# A minibinder against the C-terminal strands of LptA

A methionine, set among valines and an isoleucine on a strand near the C-terminus, marks the site on the lipopolysaccharide export protein LptA that this 75-residue minibinder covers. All structures and effects on binding described here come from computation rather than experiment.

Target sequence: MKPNNTRLWLAALLSLSLSGTSLALPTDRNQPIHVSADTATIDDNTGITTYSGNVEIAQGTLKINARNVDLHRSESGVNRILATGDVKFEQQAAKDKPVTNAYGERMDYQVNRQEITITGKARVVQQKDTFTGQKIVYNLDKSLVNAFSGEGGQGRVQMVIQPKGAAQ

Starting binder: EEEEEEEVTLDPKNVKIDGETVPVLTEAILKNGTLTLFFYPANEDGEPITDPEDGEFEVNQEFMQEVADEFLAQQ

Here is the predicted structure of the unmutated complex.
Amino acid sequence: MKPNNTRLWLAALLSLSLSGTSLALPTDRNQPIHVSADTATIDDNTGITTYSGNVEIAQGTLKINARNVDLHRSESGVNRILATGDVKFEQQAAKDKPVTNAYGERMDYQVNRQEITITGKARVVQQKDTFTGQKIVYNLDKSLVNAFSGEGGQGRVQMVIQPKGAAQ
Amino acid sequence: EEEEEEEVTLDPKNVKIDGETVPVLTEAILKNGTLTLFFYPANEDGEPITDPEDGEFEVNQEFMQEVADEFLAQQ
């Protein structure tokens, strides 16, 4: 006497038991860092590699584009990425979170703190919301923006939102 | 173009969160369904602090979103 569908449910059972837990891992920080640039100069004494020209950095979902990048390494790996020149940043911290885009003249990514400081016409876009200031500090773990105005009244903190149901 | 389109402009006022005044002024412009908020440091009397000895003025995203949500709920 044989069950008619024994083989089918066994295959389905194996597929379901393993897929749910992998989404909880902090994915970008644990991924390799890939860099593309026109030129690179390595200084082994300081642990700094300088990339120049059409620089593109990728680590999982994290992407940085800039004219120039200083990449700082320690014994534990890359600990700082200093990008300058029309800097663009993009990341999606989790599948259920919005893509974050950021822009500025300079971005200082402190990898161990998971924190990017953006200066020079700093702008962050999440979904349809735009944040601007003289300086923005973005926390990659929390996907949170802190915006700053400059000393002496230079620049202002601004937020632009599109409420739901708005045209354009 | 719609020169008669509705535009709501709010003069700077102290921000209230859960009925409590915080040391921030906001300006708001609502135009064509787009809300633009500006944030300034302020004293309890509603006056902007134009030369702070403490340097930078910081506003976090959660606060800015709360101000936006409260403004839109009252329109």

The binder's third strand pairs through L35, L37 and F39 with target I161, M159 and V157. Binder F57, V59 and Q61, in and around the fourth strand, pair with target S149, A147 and V145, and a helix lies over the neighbouring nonpolar side chains. Each mutant is built on and compared with the incumbent, the best design so far.

## The loop before the fourth strand

F57H leaves predicted affinity about the same. Histidine keeps the backbone pairing with target S149 and trades phenylalanine's packing there for a further hydrogen bond from its backbone. The exchange appears even, and F57 stays.

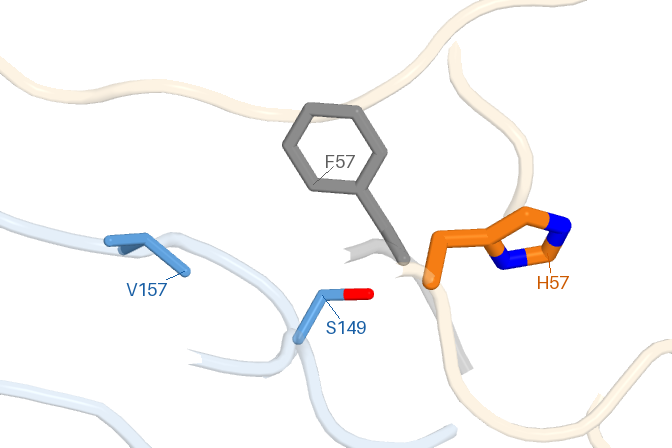
F57H beside target S149 and V157, with the old side chain gray, the new one orange and target residues blue. Only one of the repeated predictions is pictured each time, with dashes for its possible hydrogen bonds; the text goes by what most predictions agree on, which may be fewer bonds.

With D54Y, predicted affinity is much higher, and this mutant becomes the incumbent. Aspartate has no lasting target contact, whereas Y54 forms a backbone hydrogen bond with target G152, although binder L72 leaves target P163. Since the new bond involves only main-chain atoms, tyrosine may help by repositioning the loop.

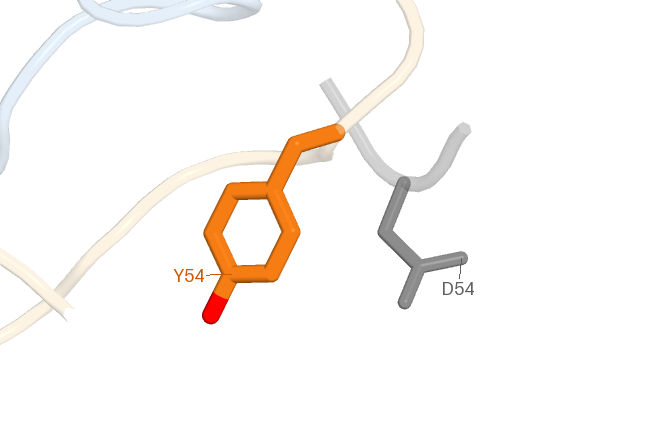
D54Y, with the old binder laid onto the new pose and no target residue near enough to draw.

## The paired strands

L37I/F39Y lowers predicted affinity. Both positions keep their backbone bonds, to target M159 and V157 respectively, and tyrosine still rests against V157. The contacts do not explain the loss, and neither replacement can be blamed alone.

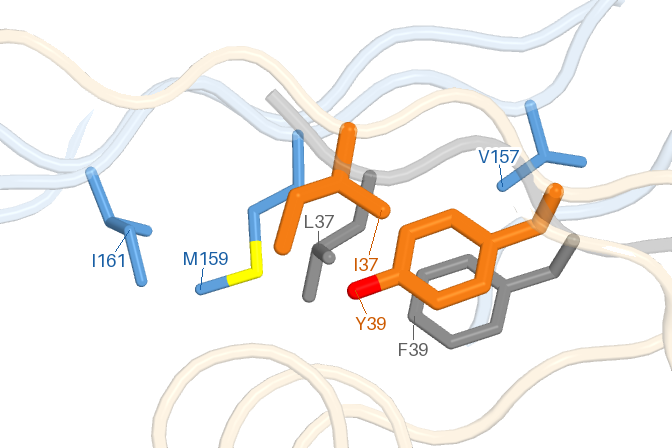
L37I/F39Y with target V157, M159 and I161.

Predicted affinity is also lower for L35M. Methionine pairs with and lies against target I161 as leucine does, and binder L72 even gains contact with target I161 and P163. The more flexible side chain may cost more to immobilize, but the contacts show no defect.

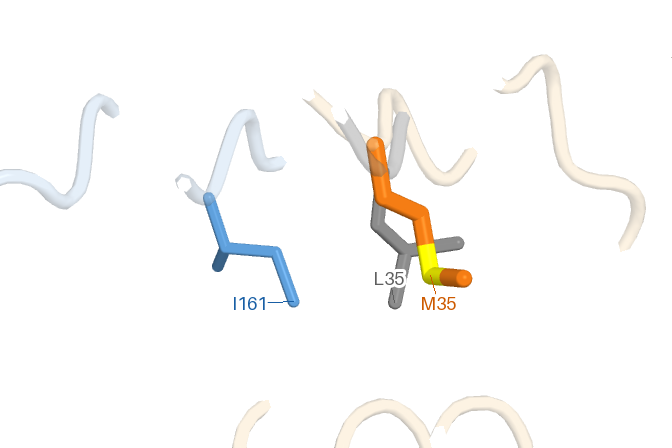
L35M next to target I161.

V59L makes little difference to predicted affinity. The backbone bond to target A147 persists, while position 59 loses its packing against target V157 and binder M64 loses target M159. This incumbent seems to tolerate the rearrangement, but valine is retained.

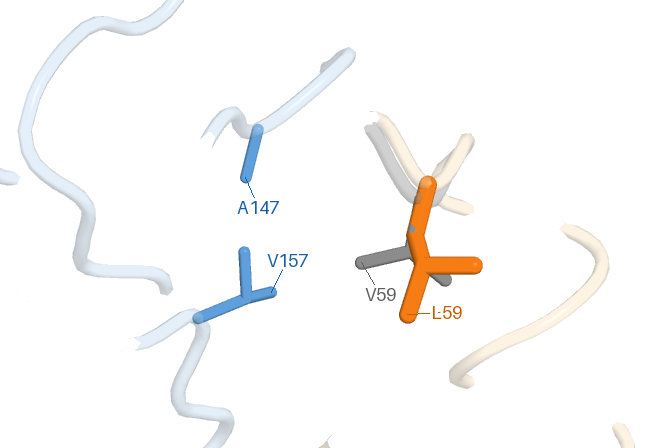
V59L with target A147 and V157.

For L37K, predicted affinity is much lower. Leucine pairs with target M159, whereas the lysine mutant cannot be placed reliably on the target. A likely cause is the cost of burying a charge beside nonpolar target M159 and I161.

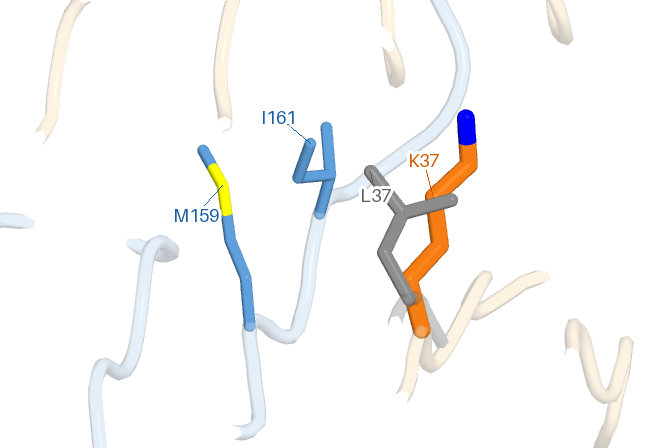
L37K near target M159 and I161.

L37M/F57L gives higher predicted affinity, and both replacements are carried forward. M37 adds packing against target M159 to the existing backbone bond, while L57 exchanges packing on target S149 for another hydrogen bond. Binder F39 now reaches target M159, and binder L35 and L72 reach target P163. Fuller nonpolar contact plausibly explains the gain, though neither replacement is tested alone.

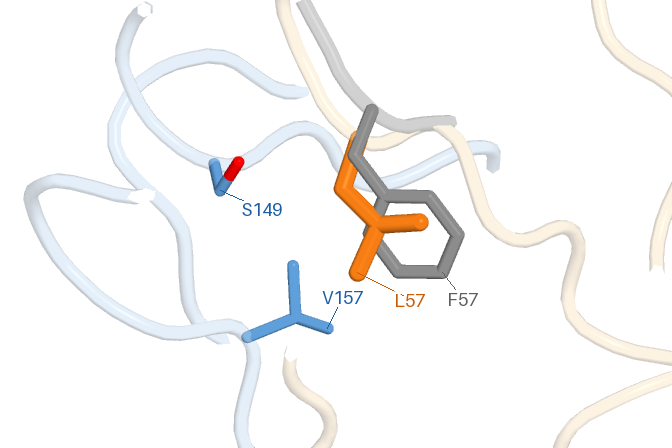
F57L beside target S149 and V157.

## The strands and their flanking loops

Y54R/E58D has much lower predicted affinity. Arginine loses tyrosine's backbone bond and packing at target G152, while D58 stays against target F148 and gains a hydrogen bond to N146. The packing just acquired by binder L35 and F39 also disappears. Release of the loop may be responsible, but the shorter acid could contribute.

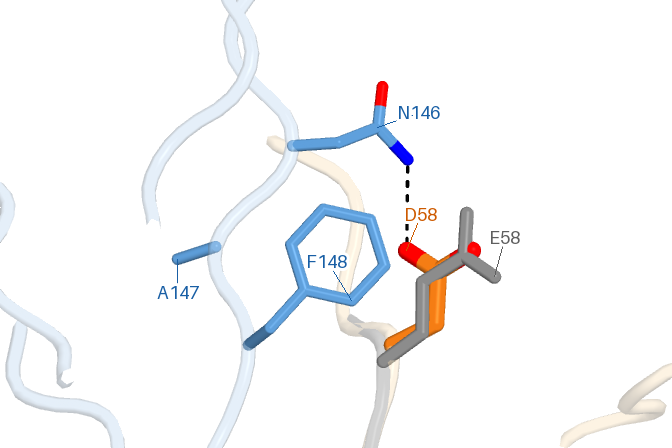
E58D with target N146, A147 and F148.

E4F/L35I lowers predicted affinity. Position 4 has no stable target contact with either side chain. I35 retains the pairing and packing at target I161 but loses P163, suggesting that branching close to the backbone fits less well here, although an indirect effect of F4 remains possible.

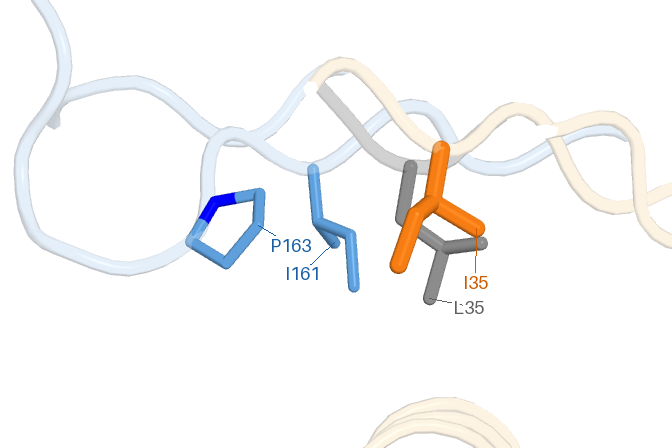
L35I beside target I161 and P163.

Predicted affinity is essentially unchanged by I49A/G55T, and the incumbent stands. Position 49 only grazes target G152 and G153 before and after, and threonine gives up glycine's faint contact with that loop. Binder V59 gains packing on target A147 as binder F39 loses target M159, changes that may offset each other.

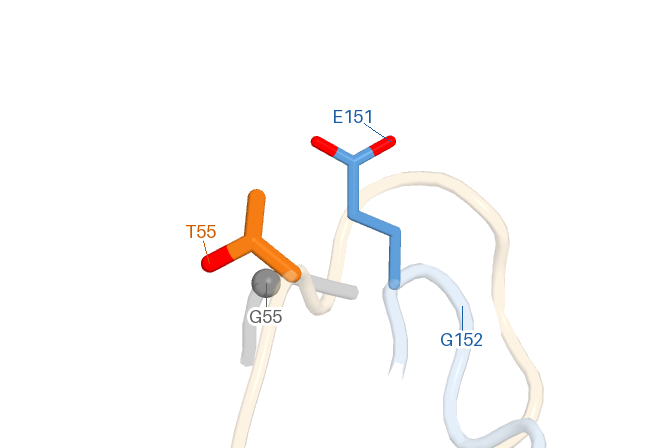
G55T near target E151 and G152.

T21P/M37F yields higher predicted affinity and becomes the incumbent. F37 keeps the backbone bond to target M159 but packs against I161, a contact that binder L35 relinquishes. Binder V59 takes over from F39 against target M159, and binder G55 forms backbone bonds with target G152 and G153, while binder Y40 loses a hydrogen bond to target R156. Position 21 makes no lasting contact either way, so the broad ring on a nonpolar surface is the likelier cause, though proline could act through the fold.

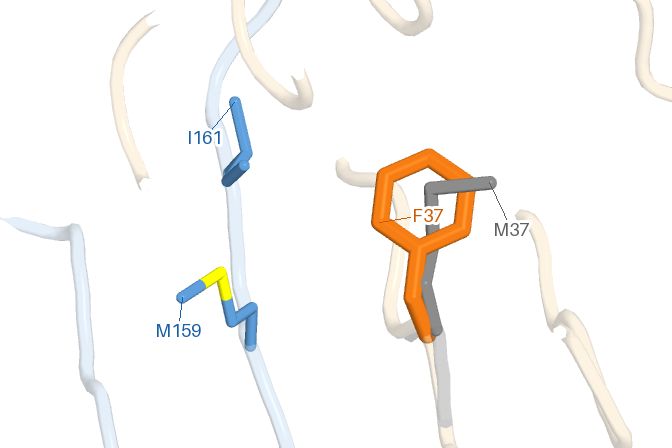
M37F with target M159 and I161.

D51E/G55P leaves predicted affinity roughly level and is not retained. E51 loses aspartate's backbone bond to target G152, and proline, which has no amide hydrogen, loses glycine's bonds to G152 and G153. Binder Y54 regains its own bond to G152, so the loops appear able to meet in alternative ways.

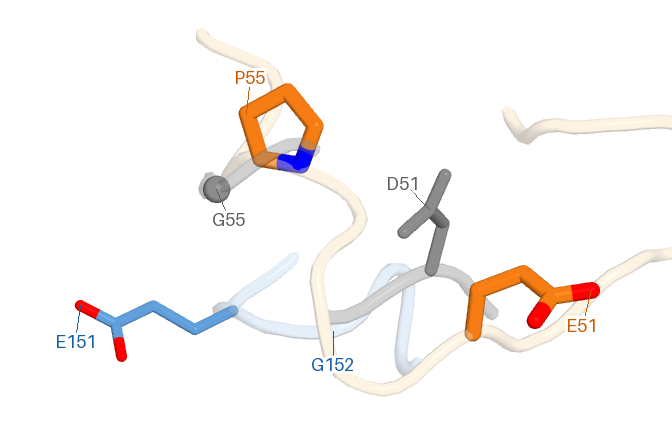
D51E/G55P beside target E151 and G152.

Restoring the starting residues with F37L/L57F makes predicted affinity much lower. L37 keeps its backbone pairing but lacks the ring's contact with target I161, and F57 trades a hydrogen bond for packing at target S149. Binder P41 and G55 also disengage from the target loop. The result fits a preference for a larger nonpolar residue at 37, without isolating it.

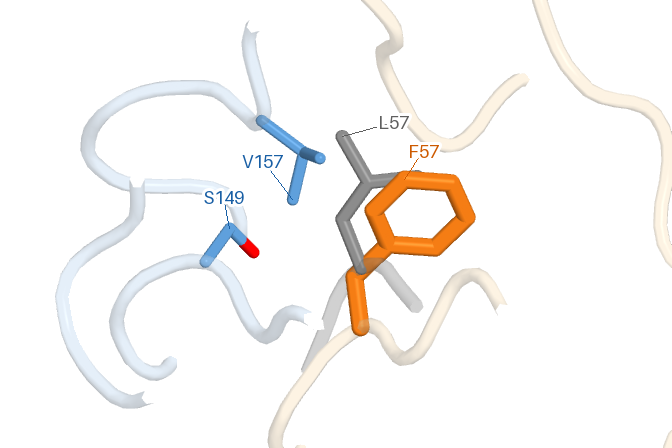
L57F with target S149 and V157.

## Around the fourth strand and the helix

Predicted affinity is much lower for E56S/N60D. In the incumbent, E56 forms a salt bridge with target K135 and lies against F148, while N60 hydrogen-bonds to target N146. The mutant has no dependable bound model, so the explanation is inferred: serine cannot supply the salt bridge, and aspartate lacks asparagine's side-chain donor.

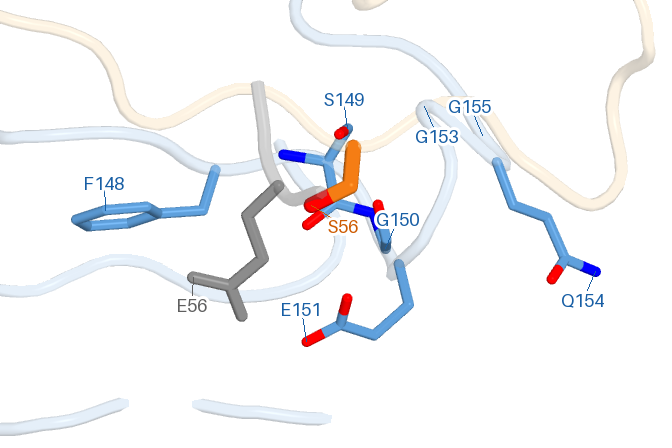
E56S laid onto the earlier design's pose, with target residues including F148, S149 and E151.

V59L, now on the incumbent carrying F37, gives much lower predicted affinity. Leucine keeps the bond to target A147 and packing on V157, but loses valine's contact with M159. Binder N60 loses its bond to target N146, and the link to the target loop shifts from binder G55 to Y54. Because the same replacement is neutral in the earlier background, the repacked interface may have less room for the longer side chain.

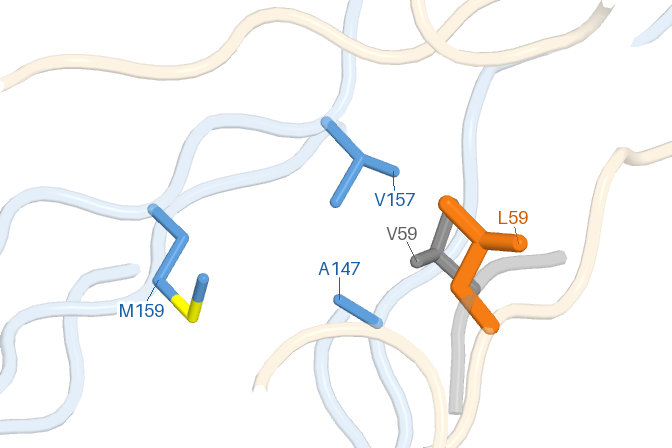
V59L among target A147, V157 and M159.

With E58A/A68L, predicted affinity is again much lower. The incumbent's E58 rests on target F148 and its A68 on target I161 and P163, but the mutant's placement is too uncertain to assign contacts. Alanine may leave F148 uncovered, leucine may wedge the helix away, or both may occur.

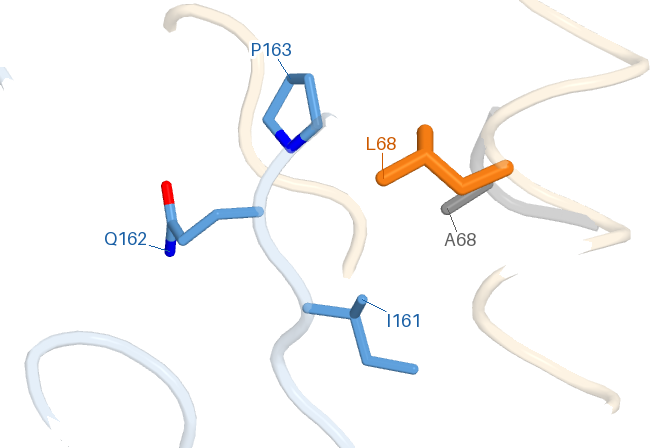
A68L near target I161, Q162 and P163.

## What the target wants from a binder

The best design combines T21P/L37F/D54Y/F57L, and its predicted affinity is much higher than that of the starting binder. Its interface is modelled with confidence.

Final binder: EEEEEEEVTLDPKNVKIDGEPVPVLTEAILKNGTLTFFFYPANEDGEPITDPEYGELEVNQEFMQEVADEFLAQQ

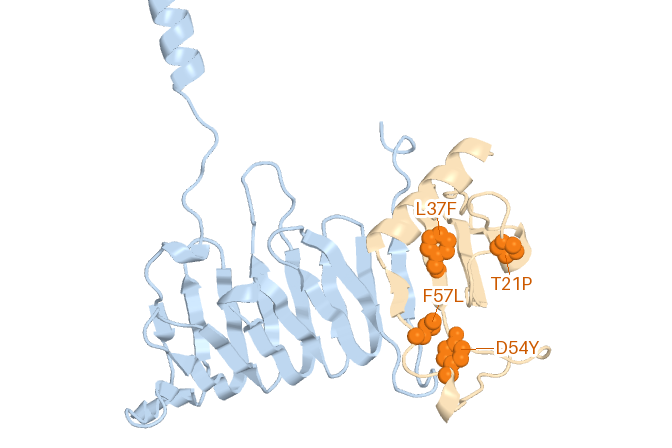
The final complex, with the target pale blue, the binder pale orange and side chains that differ from the start as orange spheres.

The predictions favor backbone pairing with both target strands, supported by closely fitted nonpolar side chains around target V157, M159 and I161. On the binder, this means leucine at 35, a large hydrophobic residue such as phenylalanine at 37, and compact valine at 59. Tyrosine at 54, facing target G152, is the only replacement that raises predicted affinity when tested alone.

With less certainty, because the evidence comes from paired replacements, the predictions favor phenylalanine at 39, leucine at 57, an acid at 56 for target K135, glutamate at 58 against target F148, an amide at 60 for target N146, and a small residue at 68. Binder loop positions 49, 51 and 55 appear tolerant. The models argue against lysine at 37, and against assuming that similar hydrophobic residues are interchangeable at 35 or 59: a replacement that is harmless in one design can be costly once its neighbours change.